# Redesigning a helical minibinder against an HTH domain

Near the end of the target's chain, a phenylalanine sits beside a tyrosine on a short helix, offering a binder a broad aromatic surface. The target is a helix-turn-helix (HTH) domain-containing protein from Flavobacteriaceae.

Target sequence: MKSIDGMPRNRIKITRKRVFNGKPIRSTRRVERVLKLIIWLKEYRTIKGIAKHLNIHEKSVNRYLNLMVQLGFDVEVKTSKYHEYRITNIQEYFKLE

The starting minibinder had 63 residues, with two helices joined by a loop: PPPPPMSPEELRAFAERVEKLGRLARRIARIFGFSEEEARIVYRDLLREFLKEVREQRARRAQ

Co-folded model of the target and the binder:
């Protein structure tokens, strides 16, 4: 009782569904970068330091910093030889006092 | 030596932080376009960091 293989050979080809496995492609690296940045910014950090720590391009760092502000974090800039950034209200999320 | 039990005020603050972290995780997921499952991972990792900090704070007070 085998059906013949006259099945439609659409382009459903093969790998179209490559990632169909039910789960959205989990962007583990994006999740990790967001969490790493929040924790990393407990102390002042430069753009270059942030980019290196997250393994991302320096051009992307400002986008992440703006997203931190959009998330409700207070991002403070320390102006010296070069700008350093820190989240100043992180205690409101991670400490009891 | 183990830290003392949390006071009622500490327990209330703890619950408020847990709720705040849940809202933060949901906000992160919305802005970054994360799936629901990714949002749960974010929340769990945020809680883990919070609990670690609480444990360290309480250990320092127990010295």
């Amino acid at each position: 009782m085998k059906s013949i293989d006259g099945m439609p050979r659409n382009r459903i080809k093969i790998t179209r569904k490559r990632v169909f496995n039910g789960k959205p492609i989990r962007s583990t690296r994006r999740v990790e970068r967001v969490l790493k940045l929040i924790i990393w910014l407990k102390e002042y950090r430069t753009i270059k330091g942030i980019a290196k720590h997250l393994n991302i391009h320096e051009k992307s760092v400002n986008r992440y910093l703006n997203l931190m502000v959009q998330l409700g974090f207070d991002v403070e800039v320390k102006t010296s030889k070069y700008h350093e950034y820190r989240i100043t209200n992180i205690q409101e999320y991670f400490k009891l006092e | 030596p183990p830290p003392p039990p949390m006071s009622p005020e500490e327990l209330r603050a703890f619950a408020e932080r847990v709720e705040k972290l849940g809202r933060l995780a949901r906000r992160i997921a919305r802005i970054f376009g994360f799936s629901e499952e990714e949002a749960r991972i974010v929340y769990r990792d945020l809680l883990r960091e919070f609990l670690k900090e609480v444990r360290e704070q309480r250990a320092r007070r127990a010295q």

The binder lay across a hydrophobic surface running from that aromatic pair, target Y93 and F94, to target V31, V34, L35, L67 and L71. A script chose the substitutions, and each variant was compared with the baseline, the best design up to that point. All structures and binding outcomes here were computed, and none was measured. Substituted positions always belong to the binder.

## A to W at position 13, Q to E at position 57

A13, on the binder's first helix, grazed target L96, while Q57, on the second, brushed target K95, L96 and E97. Replacing both was predicted to impair binding, and the starting design stayed. The variant could not be placed reliably on the target, leaving the cause unknown.

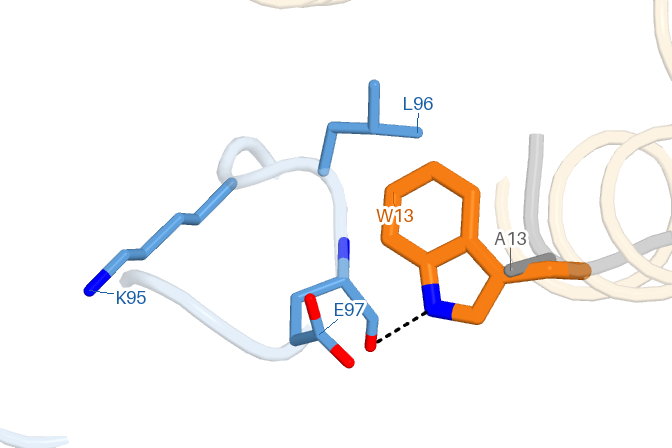
Position 13 with the old A in gray, the new W in orange, and target K95, L96 and E97 in blue. In every panel, a dashed line is a polar contact in that particular model; only those that persist from model to model count as bonds in the text.

## G to D at position 33, F to I at position 50

The loop's G33 had only glancing contact with target R30, whereas F50, on the second helix, rested against target F94 and L96. Predicted affinity decreased. No dependable bound structure emerged, so lost loop flexibility and poorer packing both remained possible explanations.

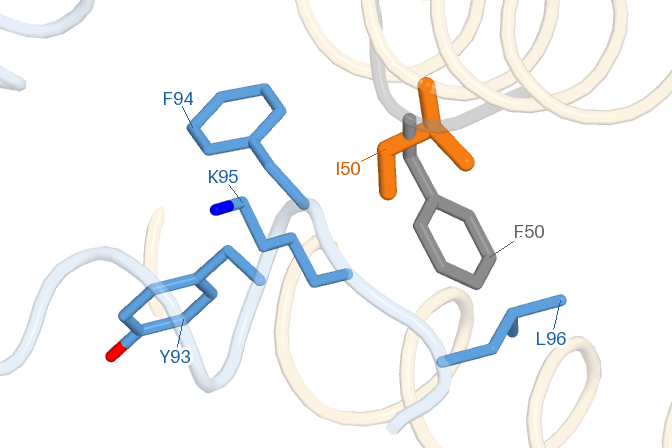
F to I at position 50, with target Y93, F94, K95 and L96.

## I to F at position 28, E to R at 38, E to Q at 49, F to V at 50

All four original residues met the target: I28 at V34 and L71, E38 at S27 and V31, E49 at I39 and F94, and F50 at F94 and L96. The calculation strongly disfavored this variant. Without a trustworthy model of the complex, no single substitution could be blamed.

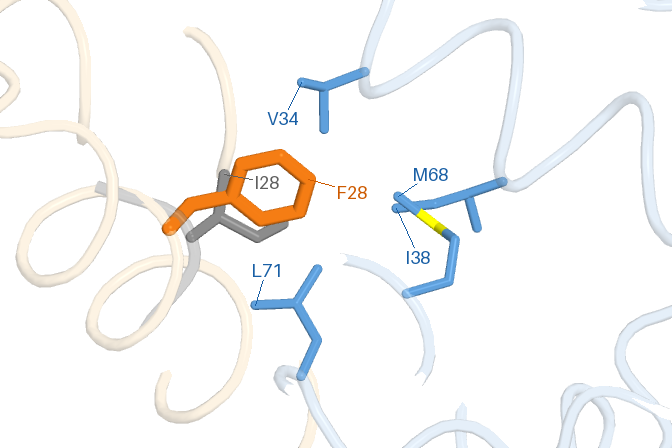
I to F at position 28, overlaid on the earlier pose, with target V34, I38, M68 and L71.

## E to H at position 53

E53 leaned on target F94 from the second helix. Histidine left predicted affinity essentially unchanged and was not kept. It preserved that contact and hydrogen bonded to target K42. Elsewhere the binder gained contacts with target Y93 and M68, but its L21 lost target F94, so the changes may have offset each other.

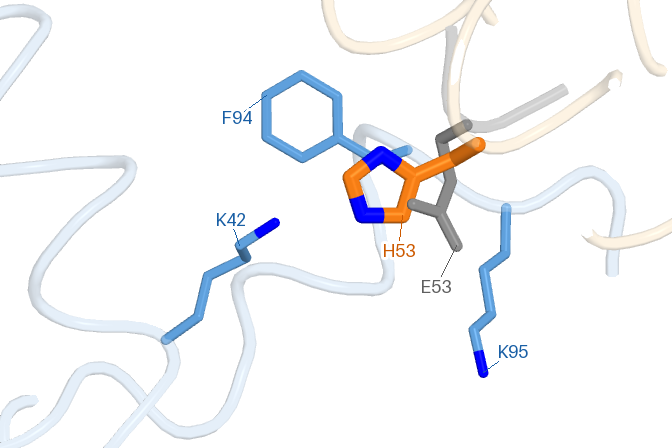
E to H at position 53, with target K42, F94 and K95.

## R to K at position 17

From the first helix, R17 hydrogen bonded to the backbone of target E92 and K95 and lay against E92 and Y93. Lysine was predicted to improve binding, and this variant became the baseline. K17 made the same contacts, while binder E10 picked up target L96 and binder V54 lost it. These small differences did not clearly explain the gain.

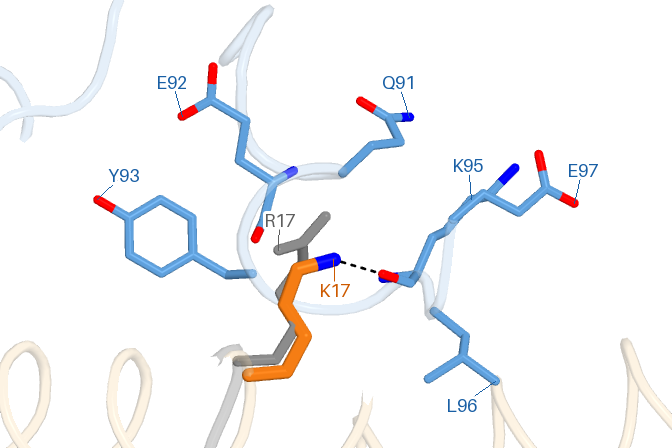
R to K at position 17, with target residues Q91 through E97.

## A to L at position 59

A59, near the end of the second helix, had no lasting contact with the target. The calculation was indifferent to leucine, so alanine stayed. The larger side chain found no partner either, presumably because it lay outside the interface.

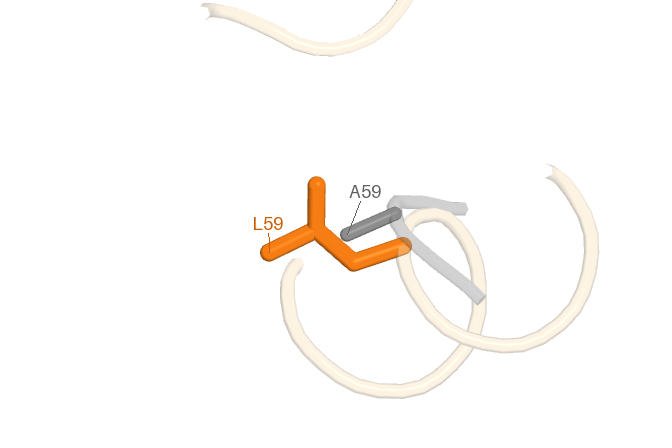
A to L at position 59, with no target residue near enough to draw.

## F to Y at position 34, V to W at position 42

The loop's F34 nestled against target R30, V31 and V34, and binder V42 also touched target V31. Together the substitutions were expected to reduce affinity. Both new residues retained V31, but Y34 traded R30 and V34 for target R26 and a hydrogen bond to the S27 backbone. Binder F32 also lost its backbone hydrogen bond to R30. The added bulk may have unseated the loop.

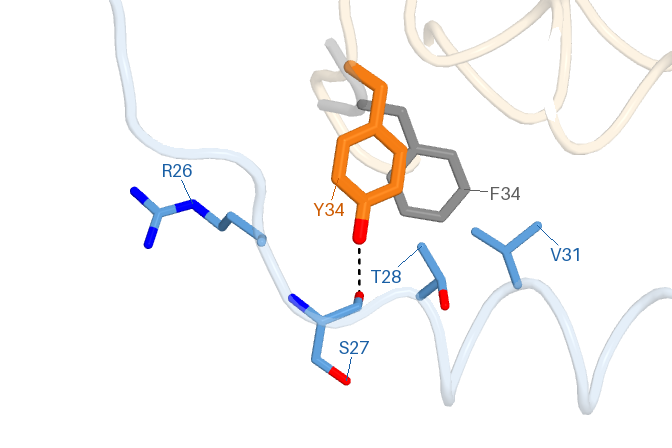
F to Y at position 34, with the old binder overlaid on the new pose beside target R26, S27, T28 and V31.

## D to G at position 45

D45, midway along the second helix, sat against target L35. Predicted affinity increased with glycine, which was carried forward although it hardly reached L35. Glycine usually destabilizes a helix, but removing a carboxylate from beside a hydrophobic side chain may have mattered more.

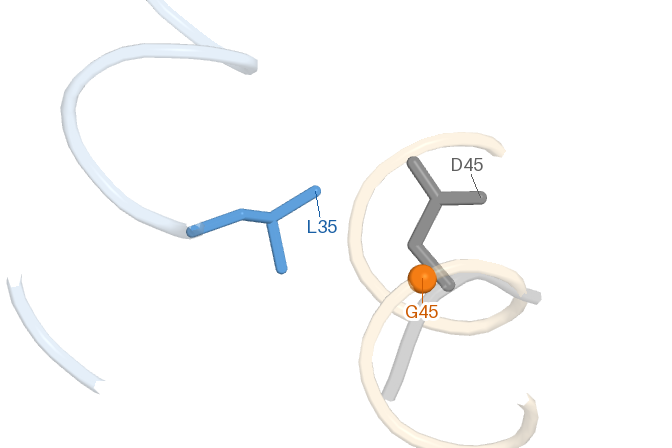
D to G at position 45, with target L35.

## I to A at position 31, E to D at position 38

I31, late in the first helix, covered target Q70 and L71, while E38, early in the second, touched target V31. Shortening both was predicted to impair binding severely. D38 kept its contact and hydrogen bonded to target S27, but A31 only skimmed target L67 and L71. Lost hydrophobic packing at position 31 seemed the likelier cause, though it was not tested alone.

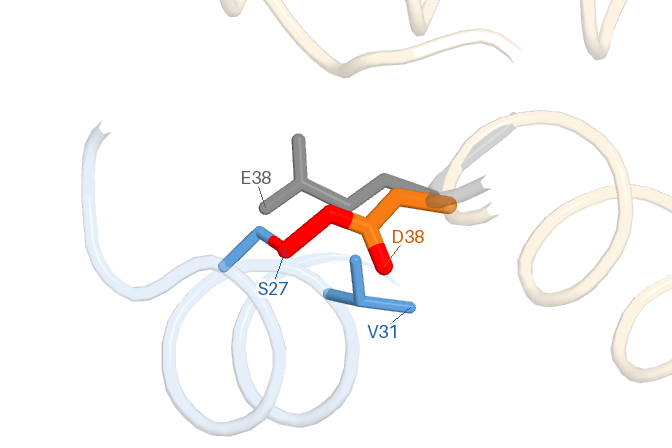
E to D at position 38, with the old binder overlaid on the new pose beside target S27 and V31.

## R to K at position 27, F to W at position 50

On the first helix, R27 lay along target L71 and hydrogen bonded to its backbone. Binder F50 spanned target F94 and L96. Predicted affinity fell sharply. K27 preserved the arginine's contacts, but the binder shifted, and both W50 and binder F14 ended up without target L96. The larger ring may have fitted poorly, although the lysine could also have contributed.

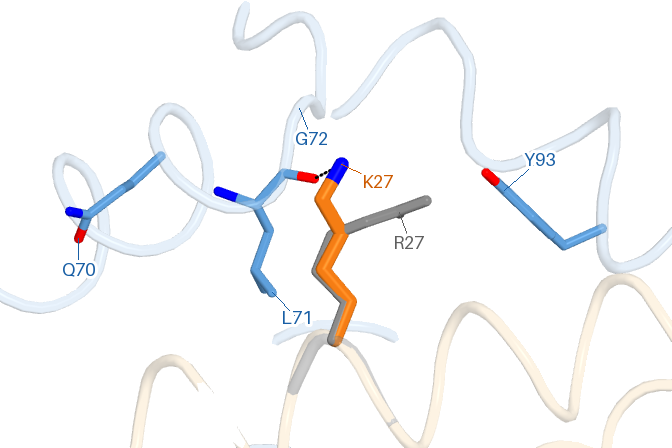
R to K at position 27, with target Q70, L71, G72 and Y93.

## R to T at position 27, E to Q at 38, E to D at 49, R to E at 60

In the baseline, R27 held target L71, E38 touched target V31, and R60 sat near the like-charged target K95. Binder E49 contacted target I39 and F94 and formed a salt bridge with K42. This combination was heavily disfavored by the calculation. Q38 and D49 maintained their contacts and E60 made no steady ones, while T27 lost the backbone hydrogen bond and most of the packing. That pointed tentatively to position 27.

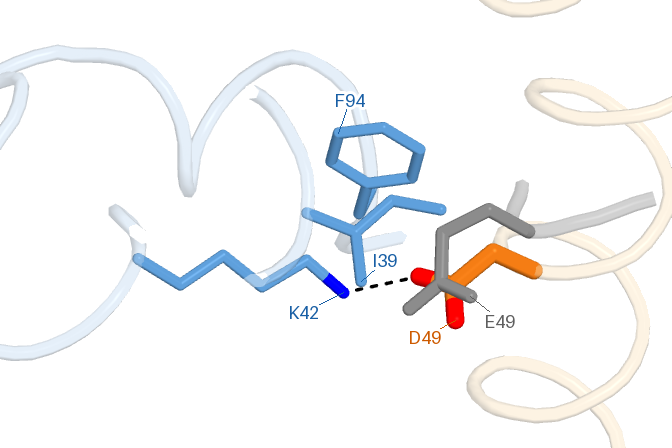
E to D at position 49, with target I39, K42 and F94.

## F to R at position 32, V to M at position 42

F32, closing the first helix, touched target V34, Y64, L67 and M68, and its backbone hydrogen bonded to target R30. Binder V42 met target V31. Predicted binding was about the same, and the baseline stood. In a shifted pose, R32 kept the hydrogen bond and L67 but approached the positive charges of target R30 and R63. M42 spread across target V31, V34 and L35, perhaps compensating.

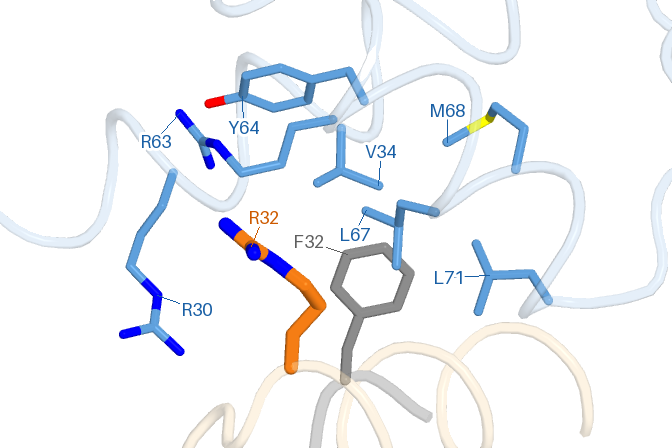
F to R at position 32, with target R30, V34, R63, Y64, L67, M68 and L71.

## I to L at position 31, F to E at 32, E to A at 36, E to S at 53

Binder I31 rested on target Q70 and L71, and F32 on the hydrophobic patch around target L67. E36 had no steady partner, while E53 touched target F94 and paired with K42. The calculation favored this variant, and all four substitutions entered the baseline.

E32 formed salt bridges with target R30 and R63, and L31 extended its packing to L67. S53 gave up K42 but hydrogen bonded to the F94 backbone, and A36 stayed clear. Matching the two arginines with an acid was a plausible benefit, but no substitution's share was isolated.

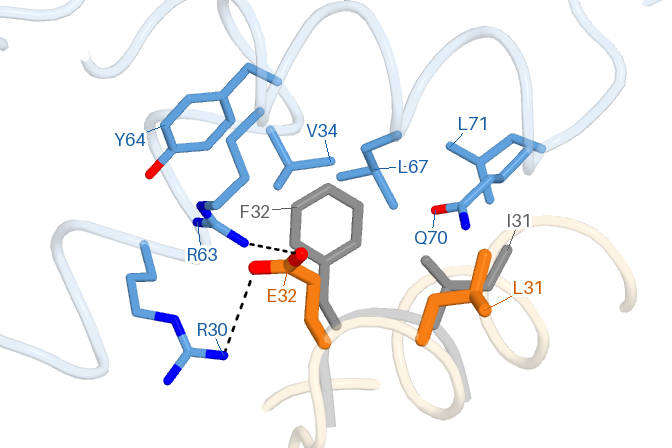
F to E at position 32 and I to L at position 31, with target residues including R30, R63, L67 and L71.

## E to A at position 9, F to L at position 50

E9, early in the first helix, made no persistent contact, and F50 still bridged target F94 and L96. Predicted affinity held level, so the variant was set aside. A9 remained unengaged and L50 touched only F94. Binder L21 gained target F94, possibly balancing contacts lost by binder K20 and E32.

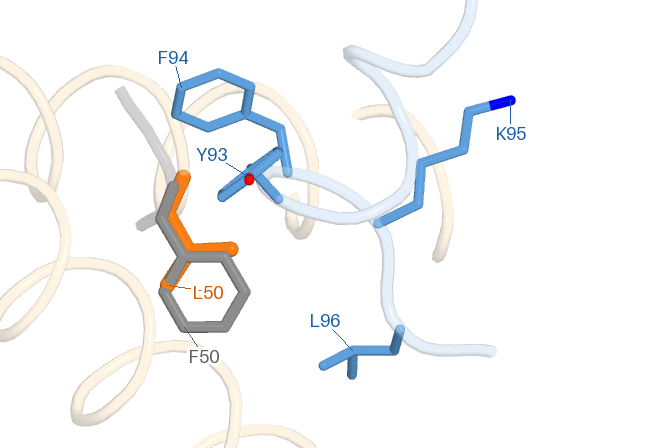
F to L at position 50, with target Y93, F94, K95 and L96.

## K to D at position 17, L to N at position 31

Binder K17 touched target E92 and hydrogen bonded to the K95 backbone, while L31 covered target L67, Q70 and L71. The pair was expected to reduce affinity greatly. D17 formed a salt bridge with K95, but N31 retained only L71, and the binder moved, taking its E10, A13 and F14 off target L96. Both substitutions could have hurt, since a carboxylate cannot donate lysine's hydrogen bond and asparagine poorly matches a leucine surface.

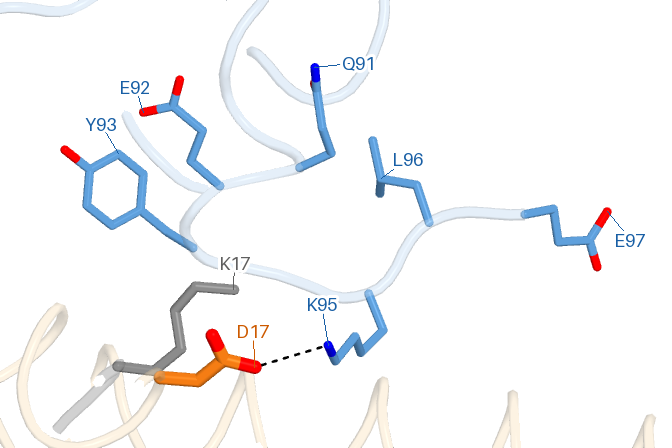
K to D at position 17, with target residues Q91 through E97.

## I to L at position 41, F to L at position 50

On the second helix, I41 pressed against target V31, and F50 against target F94 and L96. The two leucines were predicted to improve binding and were kept. L41 lightly brushed target I25, T28, V31 and L35, while L50 retained F94, now joined by binder L21. The earlier neutral variant containing L50 hinted that position 41 mattered, but the contacts offered no clear reason.

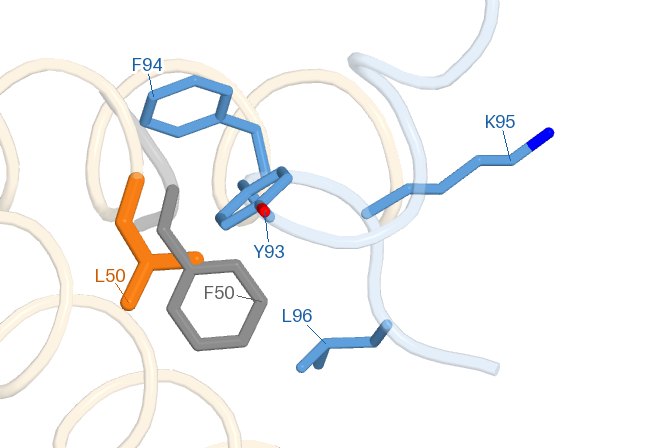
F to L at position 50, beside target Y93, F94, K95 and L96.

## L to I at position 21

L21, on the first helix, lay against target Y93 and F94. Isoleucine made no appreciable difference to predicted binding, and leucine stayed. I21 reached the same rings, suggesting that either shape fitted.

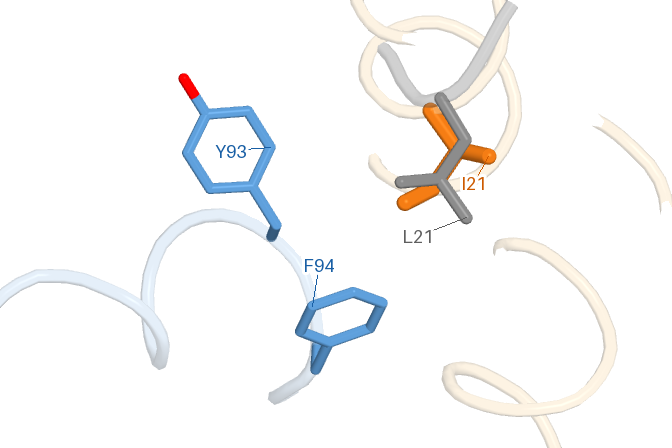
L to I at position 21, with target Y93 and F94.

## The final design

The best design carried K17, L31, E32, A36, L41, G45, L50 and S53, and its predicted binding was far better than that of the start, with a confidently modelled interface.

Final sequence: PPPPPMSPEELRAFAEKVEKLGRLARRIARLEGFSAEEARLVYRGLLRELLKSVREQRARRAQ

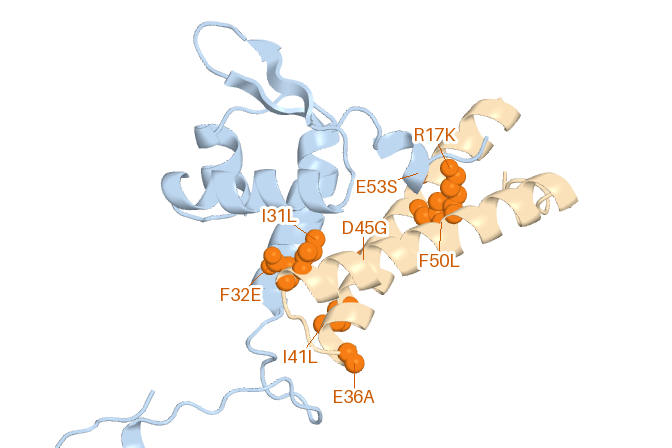
The final complex, with the target in pale blue, the binder in pale orange and the substituted side chains as orange spheres.

## What this target wants from a binder

The predictions favored a continuous hydrophobic face. Binder L21, L24, L46 and L50 gathered around target Y93 and F94, binder I28 and L31 covered target L71, and binder F34 and V42 met target V31. Medium-sized side chains sufficed at positions 21 and 50.

Around that face, the favored designs had lysine at 17 and arginine at 27 donating hydrogen bonds to the target backbone, joined by serine at 53. Glutamates at 32 and 49 faced target R30, R63 and K42, whereas glycine was preferred to aspartate at 45, beside target L35.

The calculations argued against a small or polar residue at 31, a short one at 27, an acid at 17, and extra bulk at 50 or at 34 and 42 together. Each of those warnings came from combined substitutions and remains an inference.